A tyrosine near the end of the target's last helix stood at the site, in company with a phenylalanine and the loop at the N-terminus. The target was a four-helix bundle protein from Bacteroidota, possibly one domain of a larger chain, and the binder was a 64-residue minibinder. Every structure and binding effect described here was computed, not measured.

Target sequence: MVTIKNFEDLAIWRMSREIVNQFYRDFRKCRDFGFRDQATRAGISIMNNISEGFCRGSDAEFRQFLDISKGSAGEVKNMYYIAEDQEYISGSEALLRRNKLQQLINSLSKFIKYLKSNNR

Starting binder: VSLTFDEIVESFGGDELKALKYLVYEYGLPGFDMEDTDEEILEKFKERKDEIKEYVKNKIRYKV

Backbone model:
């Protein structure tokens, strides 16, 4: 049975990487250091939990880490409302970012269900 | 080394749907939605068979 050998090949990891990179671009010049620090920790947590969960080697552990990653994705989505309201990012950009975060949240939820019920 | 779609299906015991769900949920296939039902996955594959096989051949690397 073919399996993904590297977390870099996972669709959810690639989606999270794009989101983290976009986050850094959006807030590179933001002087609200408290906001940026908290958002940065949440964004990095999305990617870290996907890769760490993958490397644990059991699907049960992987699902636990993916659930944590999903929570961090929700935190970042929420912070894009804050960023919009404080005008750190335009409303149209904030909407695109929140939609991308929602897409990742949905994909994480489906992947967790897939791991529980189907392959592993 | 890359694998063809047919080689991936063989690795799942010839179960085409199981291979497609692996590709959709784990790897990601363009035009497929994580919310697609099994029937929708099969229908989309039937309509785009050659395109998907070419995508898999070009984009998926499997190391032996």
């Amino acid at each position: 049975m073919v399996t993904i050998k590297n977390f870099e090949d996972l669709a959810i990891w690639r989606m999270s990487r794009e989101i983290v990179n976009q986050f850094y671009r959006d807030f590179r010049k933001c002087r609200d250091f408290g906001f940026r620090d908290q958002a940065t920790r949440a964004g990095i947590s999305i990617m870290n939990n996907i890769s760490e969960g993958f490397c644990r080697g059991s699907d049960a552990e992987f699902r636990q880490f993916l659930d944590i990653s999903k929570g961090s994705a929700g935190e970042v989505k929420n912070m894009y409302y804050i960023a919009e309201d404080q005008e750190y990012i335009s409303g149209s950009e904030a909407l695109l970012r929140r939609n991308k975060l929602q897409q990742l949240i949905n994909s994480l939820s489906k992947f967790i269900k897939y791991l529980k019920s189907n392959n592993r | 080394v890359s694998l063809t779609f047919d080689e991936i299906v063989e690795s799942f015991g010839g179960d085409e749907l199981k291979a497609l769900k692996y590709l959709v949920y784990e790897y990601g296939l363009p035009g497929f939605d994580m919310e697609d039902t099994d029937e929708e996955i099969l229908e989309k594959f039937k309509e785009r068979k050659d395109e998907i096989k070419e995508y898999v051949k070009n984009k998926i690397r499997y190391k032996v």

That tyrosine was target Tyr114. At the start, the binder's second helix lay against it and against target Ile4 and Phe111, while the first helix met target Met1 and Val2. All mutations were in the binder, and each candidate was made from the running best, initially the starting design.

The p.Tyr27Phe candidate showed reduced predicted binding to the target. In the second helix, binder Tyr27 had rested against target Ile4 and Asp9 and made a backbone hydrogen bond to target Arg14. With only its hydroxyl removed, the binder could not be placed reliably, leaving no new contacts to compare.

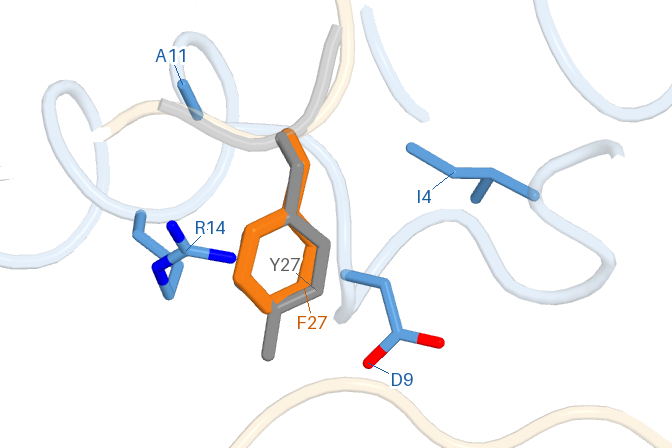
The p.Tyr27Phe site with target Ile4, Asp9, Ala11 and Arg14, showing the old side chain in gray, the new one in orange and target residues in blue. Dashes in these pictures mark polar contacts in a single prediction; the text counts only contacts that most of the models share.

Set against the running best, p.Met34Asp was predicted to bind more weakly. Binder Met34 had reached from a loop to target Ser107, Lys110 and Phe111. The variant had no dependable pose, and a short, charged side chain was probably a poor match for this partly nonpolar patch.

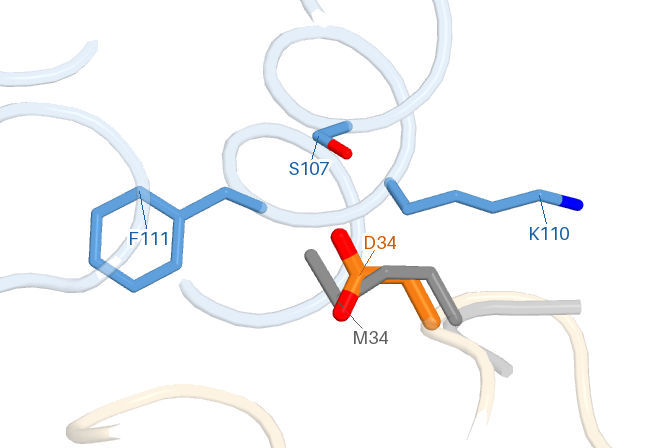
The p.Met34Asp variant laid onto the earlier pose, with target Ser107, Lys110 and Phe111.

With p.Ser11Lys and p.Met34Phe together, the modelled complex held far more tightly than the running best. In the first helix, Lys11 gave up the serine's hydrogen bonds to target Met1 and Val2 but still touched Val2. Binder Phe34 kept the methionine's partners and added target Ala11 and Ile12, plausibly because a broad ring covered more nonpolar surface. Neither mutation could be credited alone, and both were carried forward.

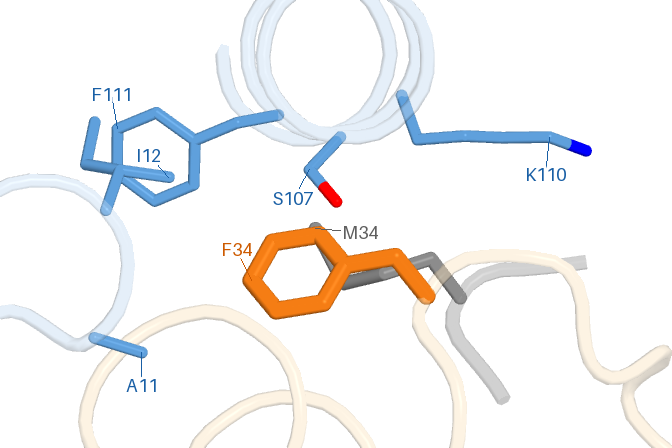
The p.Met34Phe site with target Ala11, Ile12, Ser107, Lys110 and Phe111.

The computed effect of p.Tyr22Lys was to destabilize the complex. Binder Tyr22, in the second helix, had touched target Val2, and lysine kept that contact and added a hydrogen bond to the Val2 backbone. However, binder Lys18 lost target Asn119 and binder Glu26 lost its salt bridge to target Arg120, which may have outweighed the gain.

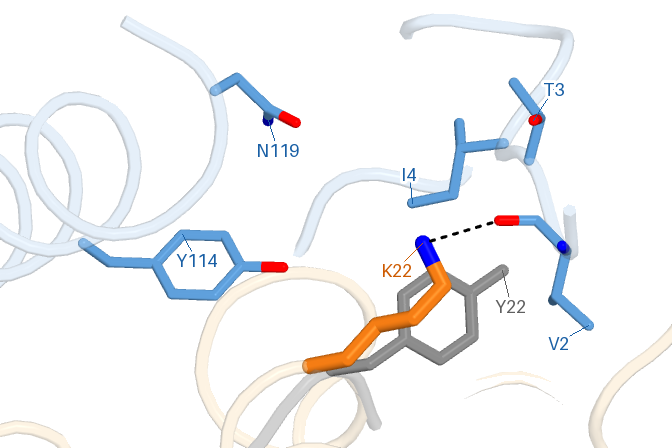
The p.Tyr22Lys site with target Val2, Thr3, Ile4, Tyr114 and Asn119.

The p.Lys11Ile candidate was expected to bind far less strongly than the running best. Binder Lys11 had leaned on target Val2, a seemingly natural partner for isoleucine, yet the variant could not be positioned with confidence. Nonpolar character alone was apparently not enough here.

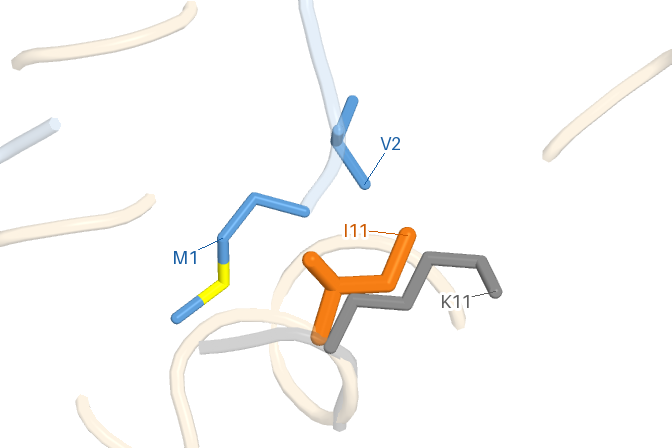
The p.Lys11Ile variant laid onto the earlier pose, with target Met1 and Val2.

In this binder, p.Glu26Ala boosted predicted binding. From the second helix, Glu26 had touched target Ile4, hydrogen-bonded to target Tyr114 and paired with target Arg120. Alanine surrendered all of these, kept the main-chain hydrogen bond to target Ala11 and settled against target Phe111, while binder Lys18 moved from target Asn119 to Tyr114. A small nonpolar residue probably fitted this spot better than a long charged one, and the candidate became the running best.

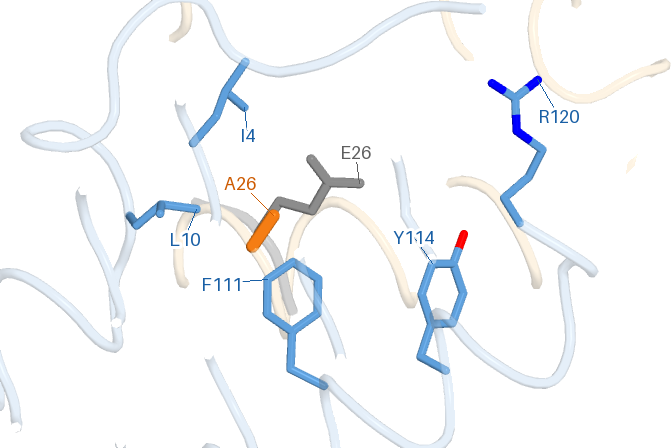
The p.Glu26Ala site with target Ile4, Leu10, Phe111, Tyr114 and Arg120.

The p.Glu35Asp candidate showed greatly reduced binding in the prediction. Binder Glu35, in the loop beside Phe34, had by then been hydrogen-bonding to target Asn106. Aspartate, one methylene shorter, made no lasting contact, suggesting that reach mattered as well as charge. Binder Arg61 also lost its main-chain bond to target Lys5.

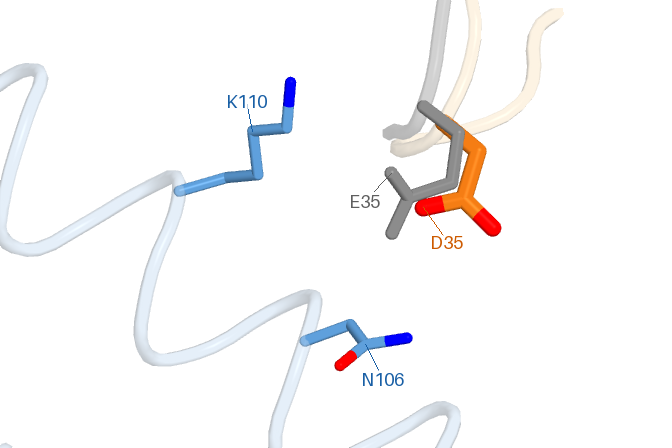
The p.Glu35Asp site with target Asn106 and Lys110.

Tried again on the current running best, p.Tyr27Phe was predicted to bind more weakly. Binder Phe27 kept the tyrosine's contact with target Asp9 and its backbone bond to target Arg14, and added target Ile4. The hydroxyl seemed to matter, though the contacts did not show why.

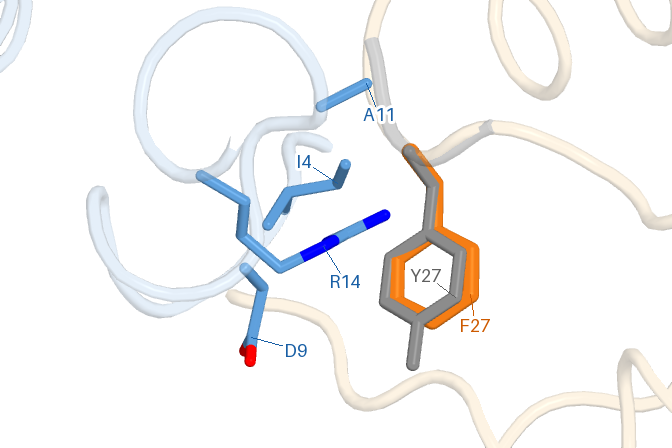
The p.Tyr27Phe site with target Ile4, Asp9, Ala11 and Arg14.

The complex with p.Tyr62Gln was computed to hold far less tightly than the running best. In the binder's C-terminal tail, Tyr62 had covered target Val2, Thr3 and Ile4, whereas glutamine touched only target Lys5. Binder Arg61 and Lys63 lost their main-chain bonds to target Lys5 and Thr3, so the ring may have been holding the tail in register.

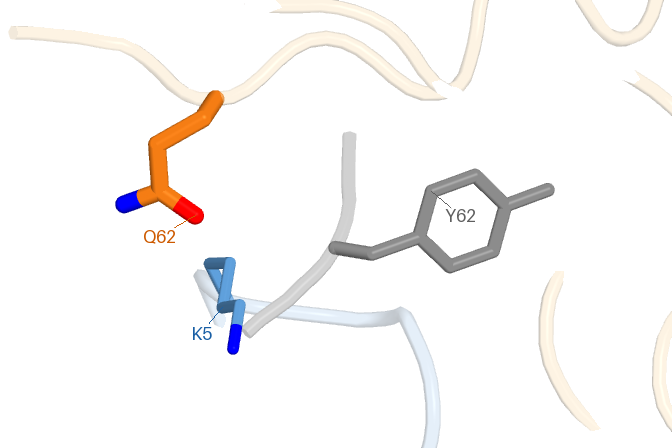
The p.Tyr62Gln site with target Lys5, the old binder laid onto the new pose.

The pair p.Tyr22Glu and p.Lys63Arg strongly destabilized the modelled complex. Binder Tyr22 had come to span target Thr3, Ile4 and Tyr114; glutamate made hydrogen bonds to target Val2, Thr3 and Tyr114 but lost Ile4. In the tail, Arg63 touched target Lys5 and lacked the lysine's main-chain bond to Thr3. The cost could not be divided between the two mutations.

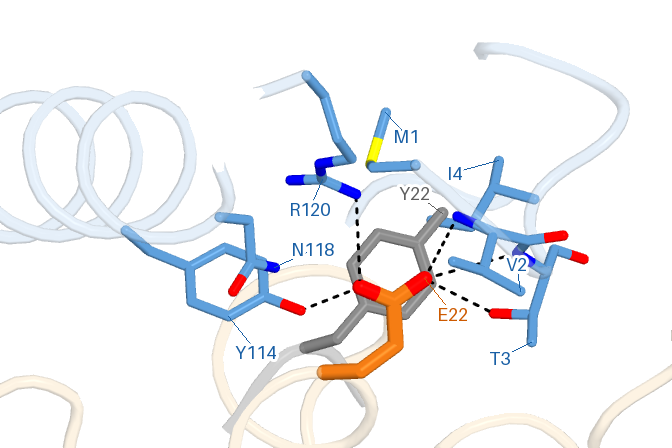
The p.Tyr22Glu site with target residues including Val2, Thr3, Ile4 and Tyr114.

On its own, p.Lys63Ala was expected to bind far less strongly than the running best. Alanine preserved the main-chain bond to target Thr3, though binder Tyr62 slipped off Thr3 and binder Lys18 no longer rested against target Tyr114. These modest shifts did not readily explain so large an effect.

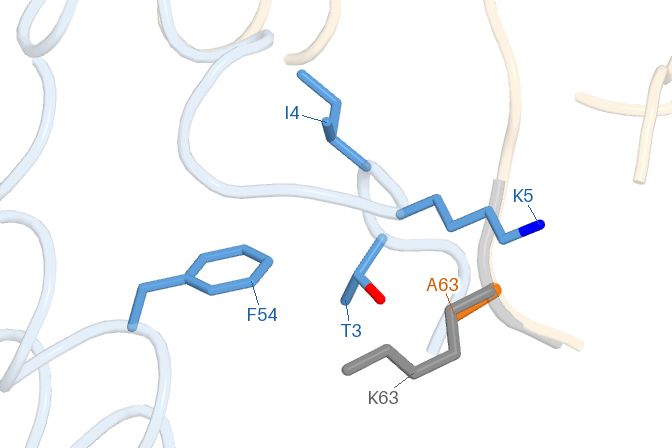
The p.Lys63Ala site with target Thr3, Ile4, Lys5 and Phe54.

In this binder, p.Tyr27Glu sharply reduced predicted binding. No credible pose emerged. The mutation removed the ring that had lain against target Asp9 and would have put a negative charge near that acid, either of which could have hurt.

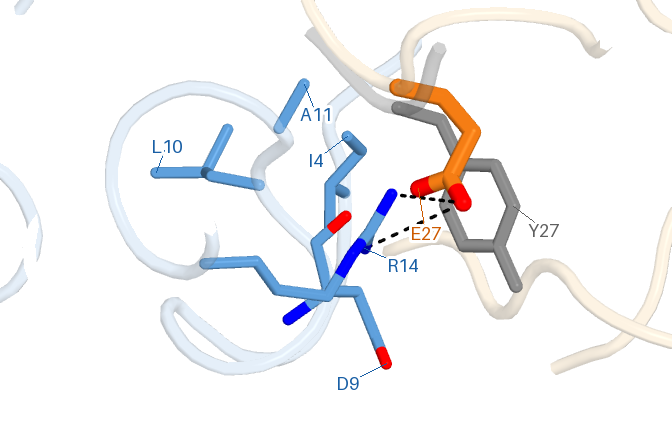
The p.Tyr27Glu site with target Ile4, Asp9, Leu10, Ala11 and Arg14.

The p.Ala26Met candidate showed much poorer computed binding. Methionine kept the alanine's contacts with target Ala11 and Phe111 and added target Ile4 and Leu10. Meanwhile binder Phe12, Lys18 and Tyr22 lost packing against target Val2, Tyr114 and Thr3, respectively. As with glutamate, the longer side chain may have kept its neighbors from seating properly.

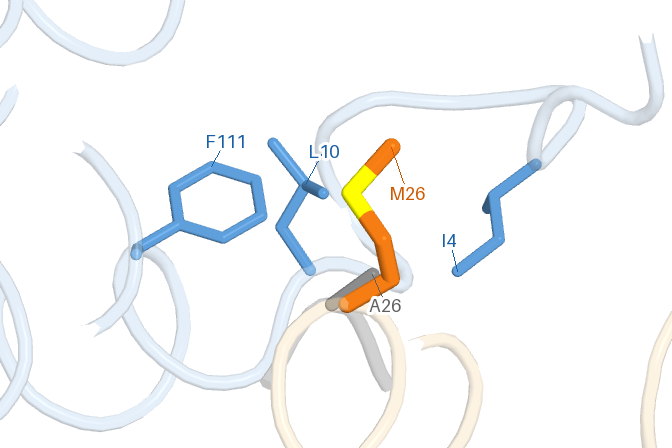
The p.Ala26Met site with target Ile4, Leu10 and Phe111.

Compared with the running best, p.Ile8Trp was predicted to bind far more weakly. Binder Ile8, in the first helix, had only grazed target Val2. Tryptophan reached target Thr3, and binder Tyr22 gained a hydrogen bond there too. These gains did not explain the result; perhaps the bulky indole strained the binder's own packing.

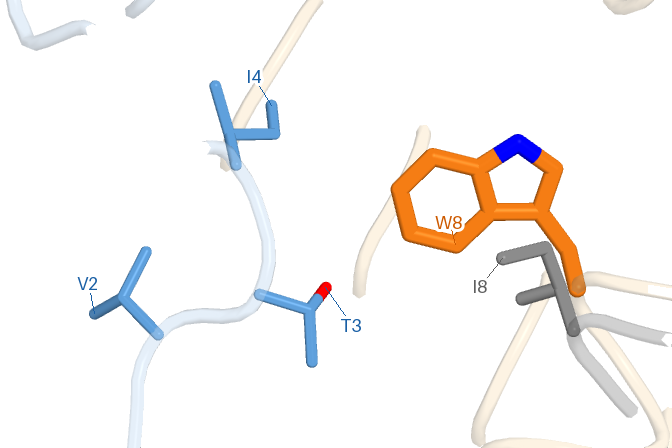
The p.Ile8Trp site with target Val2, Thr3 and Ile4.

The complex with p.Gly28Leu was computed to hold far more tightly than the running best. In the loop just after the second helix, leucine only brushed target Ala11 and Arg14, as glycine had. Binder Tyr22 gained target Phe111, while binder Phe34 lost target Lys110 and binder Tyr62 lost target Thr3. Direct contacts did not account for the gain, which may have come from a stiffer loop. The mutation was carried forward.

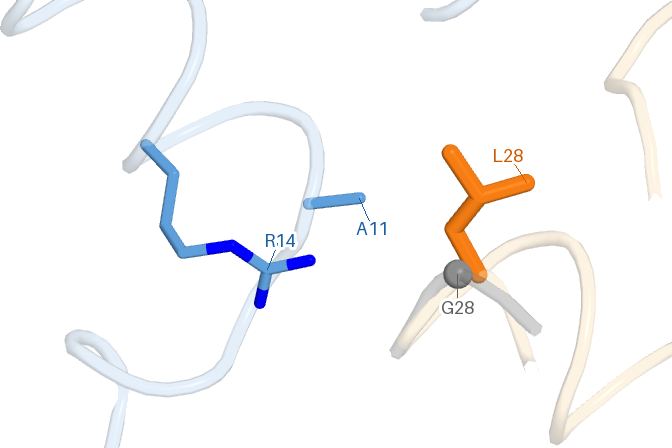
The p.Gly28Leu site with target Ala11 and Arg14.

The predicted effect of p.Lys11Glu was a large destabilization of the complex. Glutamate touched target Val2 just as lysine had, and binder Ala26 and Tyr27 gained target Ile4, so the contacts offered no explanation. Taken with the isoleucine result, this suggested a preference for a long, positively charged side chain.

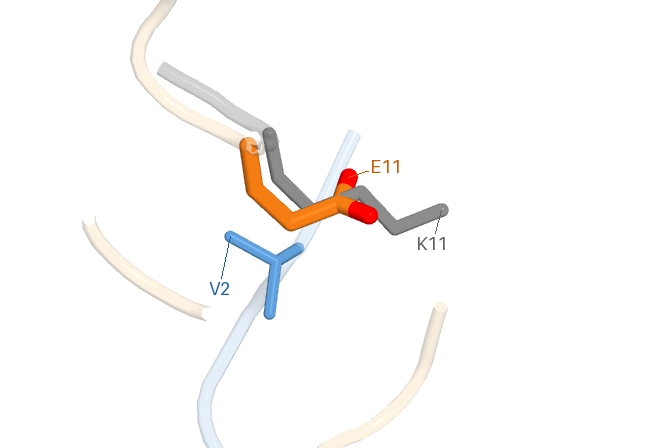
The p.Lys11Glu site with target Val2.

The p.Tyr27Lys candidate was expected to bind far less strongly than the running best. Although lysine might have paired with target Asp9, the binder found no reliable placement. Both charges had now fared badly here and phenylalanine less badly, pointing to the ring first and its hydroxyl second.

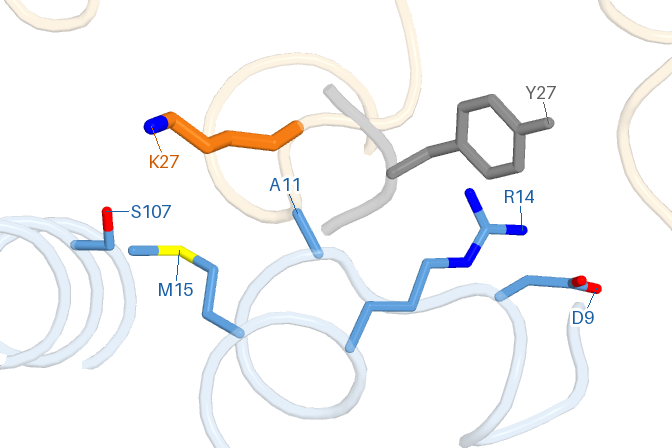
The p.Tyr27Lys site with target Asp9, Ala11, Arg14, Met15 and Ser107.

In this binder, p.Tyr22His greatly reduced modelled binding. Tyr22 had bridged target Thr3, Ile4, Phe111 and Tyr114 and hydrogen-bonded to the Ile4 backbone. Histidine reached only target Val2 and Tyr114, hydrogen-bonding to the latter, and binder Lys18 and Lys21 lost Tyr114. The smaller, more polar ring probably could not span the same surface.

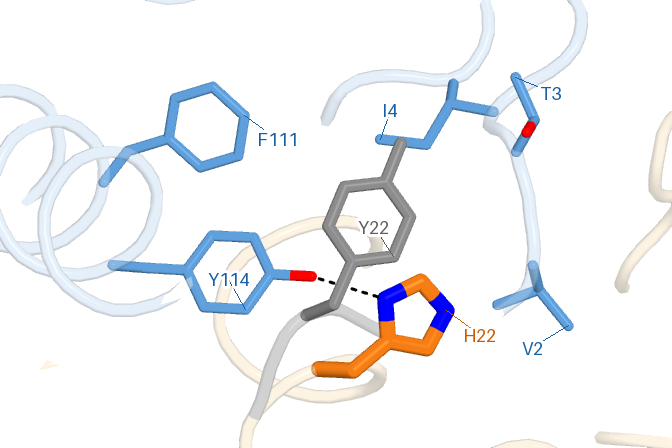
The p.Tyr22His site with target Val2, Thr3, Ile4, Phe111 and Tyr114.

The p.Ala26Pro candidate showed a steep fall in predicted binding. Binder Ala26 had sat against target Phe111 with a main-chain bond to target Ala11, but the variant gave no trustworthy pose. Proline lacks an amide hydrogen and likely distorted the end of the helix.

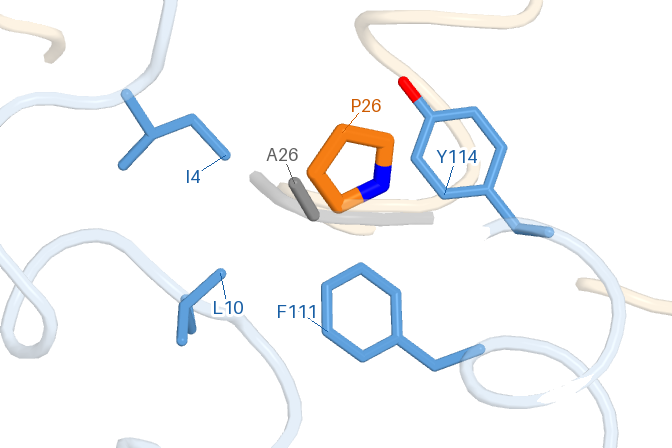
The p.Ala26Pro site with target Ile4, Leu10, Phe111 and Tyr114.

The best design overall carried p.Ser11Lys, p.Glu26Ala, p.Gly28Leu and p.Met34Phe. It was predicted to bind far better than the start, with a confidently modelled interface.

Final binder: VSLTFDEIVEKFGGDELKALKYLVYAYLLPGFDFEDTDEEILEKFKERKDEIKEYVKNKIRYKV

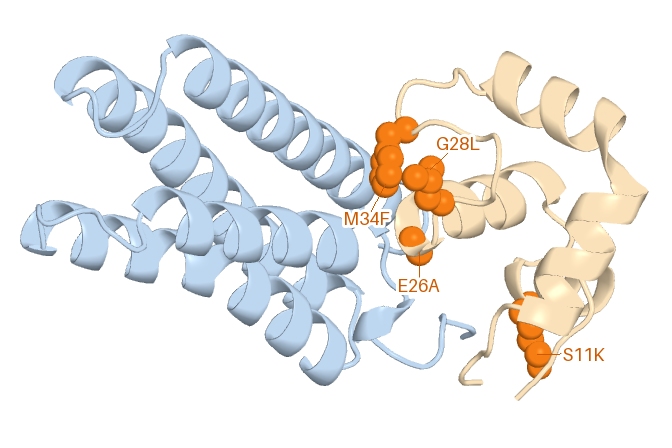
The whole final complex, with the target in pale blue, the binder in pale orange and side chains that differ from the start as orange spheres.

The predictions favored a binder whose second helix bridged the target's N-terminal stretch and last helix. That called for tyrosine at binder position 22, across target Thr3, Ile4, Phe111 and Tyr114, with binder Lys18, Lys21 and Tyr25 gathered around Tyr114. It also called for a small, helix-compatible alanine at 26, against target Phe111, and tyrosine at 27, beside target Asp9. In the following loop, the preferred residues were leucine at 28, phenylalanine at 34 (tested only together with Lys11) and glutamate over aspartate at 35. Along the target's N-terminus, the models favored binder Lys11 and Tyr62 against Val2, with binder Arg61 and Lys63 making main-chain bonds to target Lys5 and Thr3.

The changes to avoid, by these predictions, were replacing the binder's tyrosines at 22, 27 or 62, long side chains or proline at 26, tryptophan at 8, isoleucine or glutamate at 11, aspartate at 34 and alanine at 63. Extra contacts at one position were often no help, especially when neighboring residues lost theirs.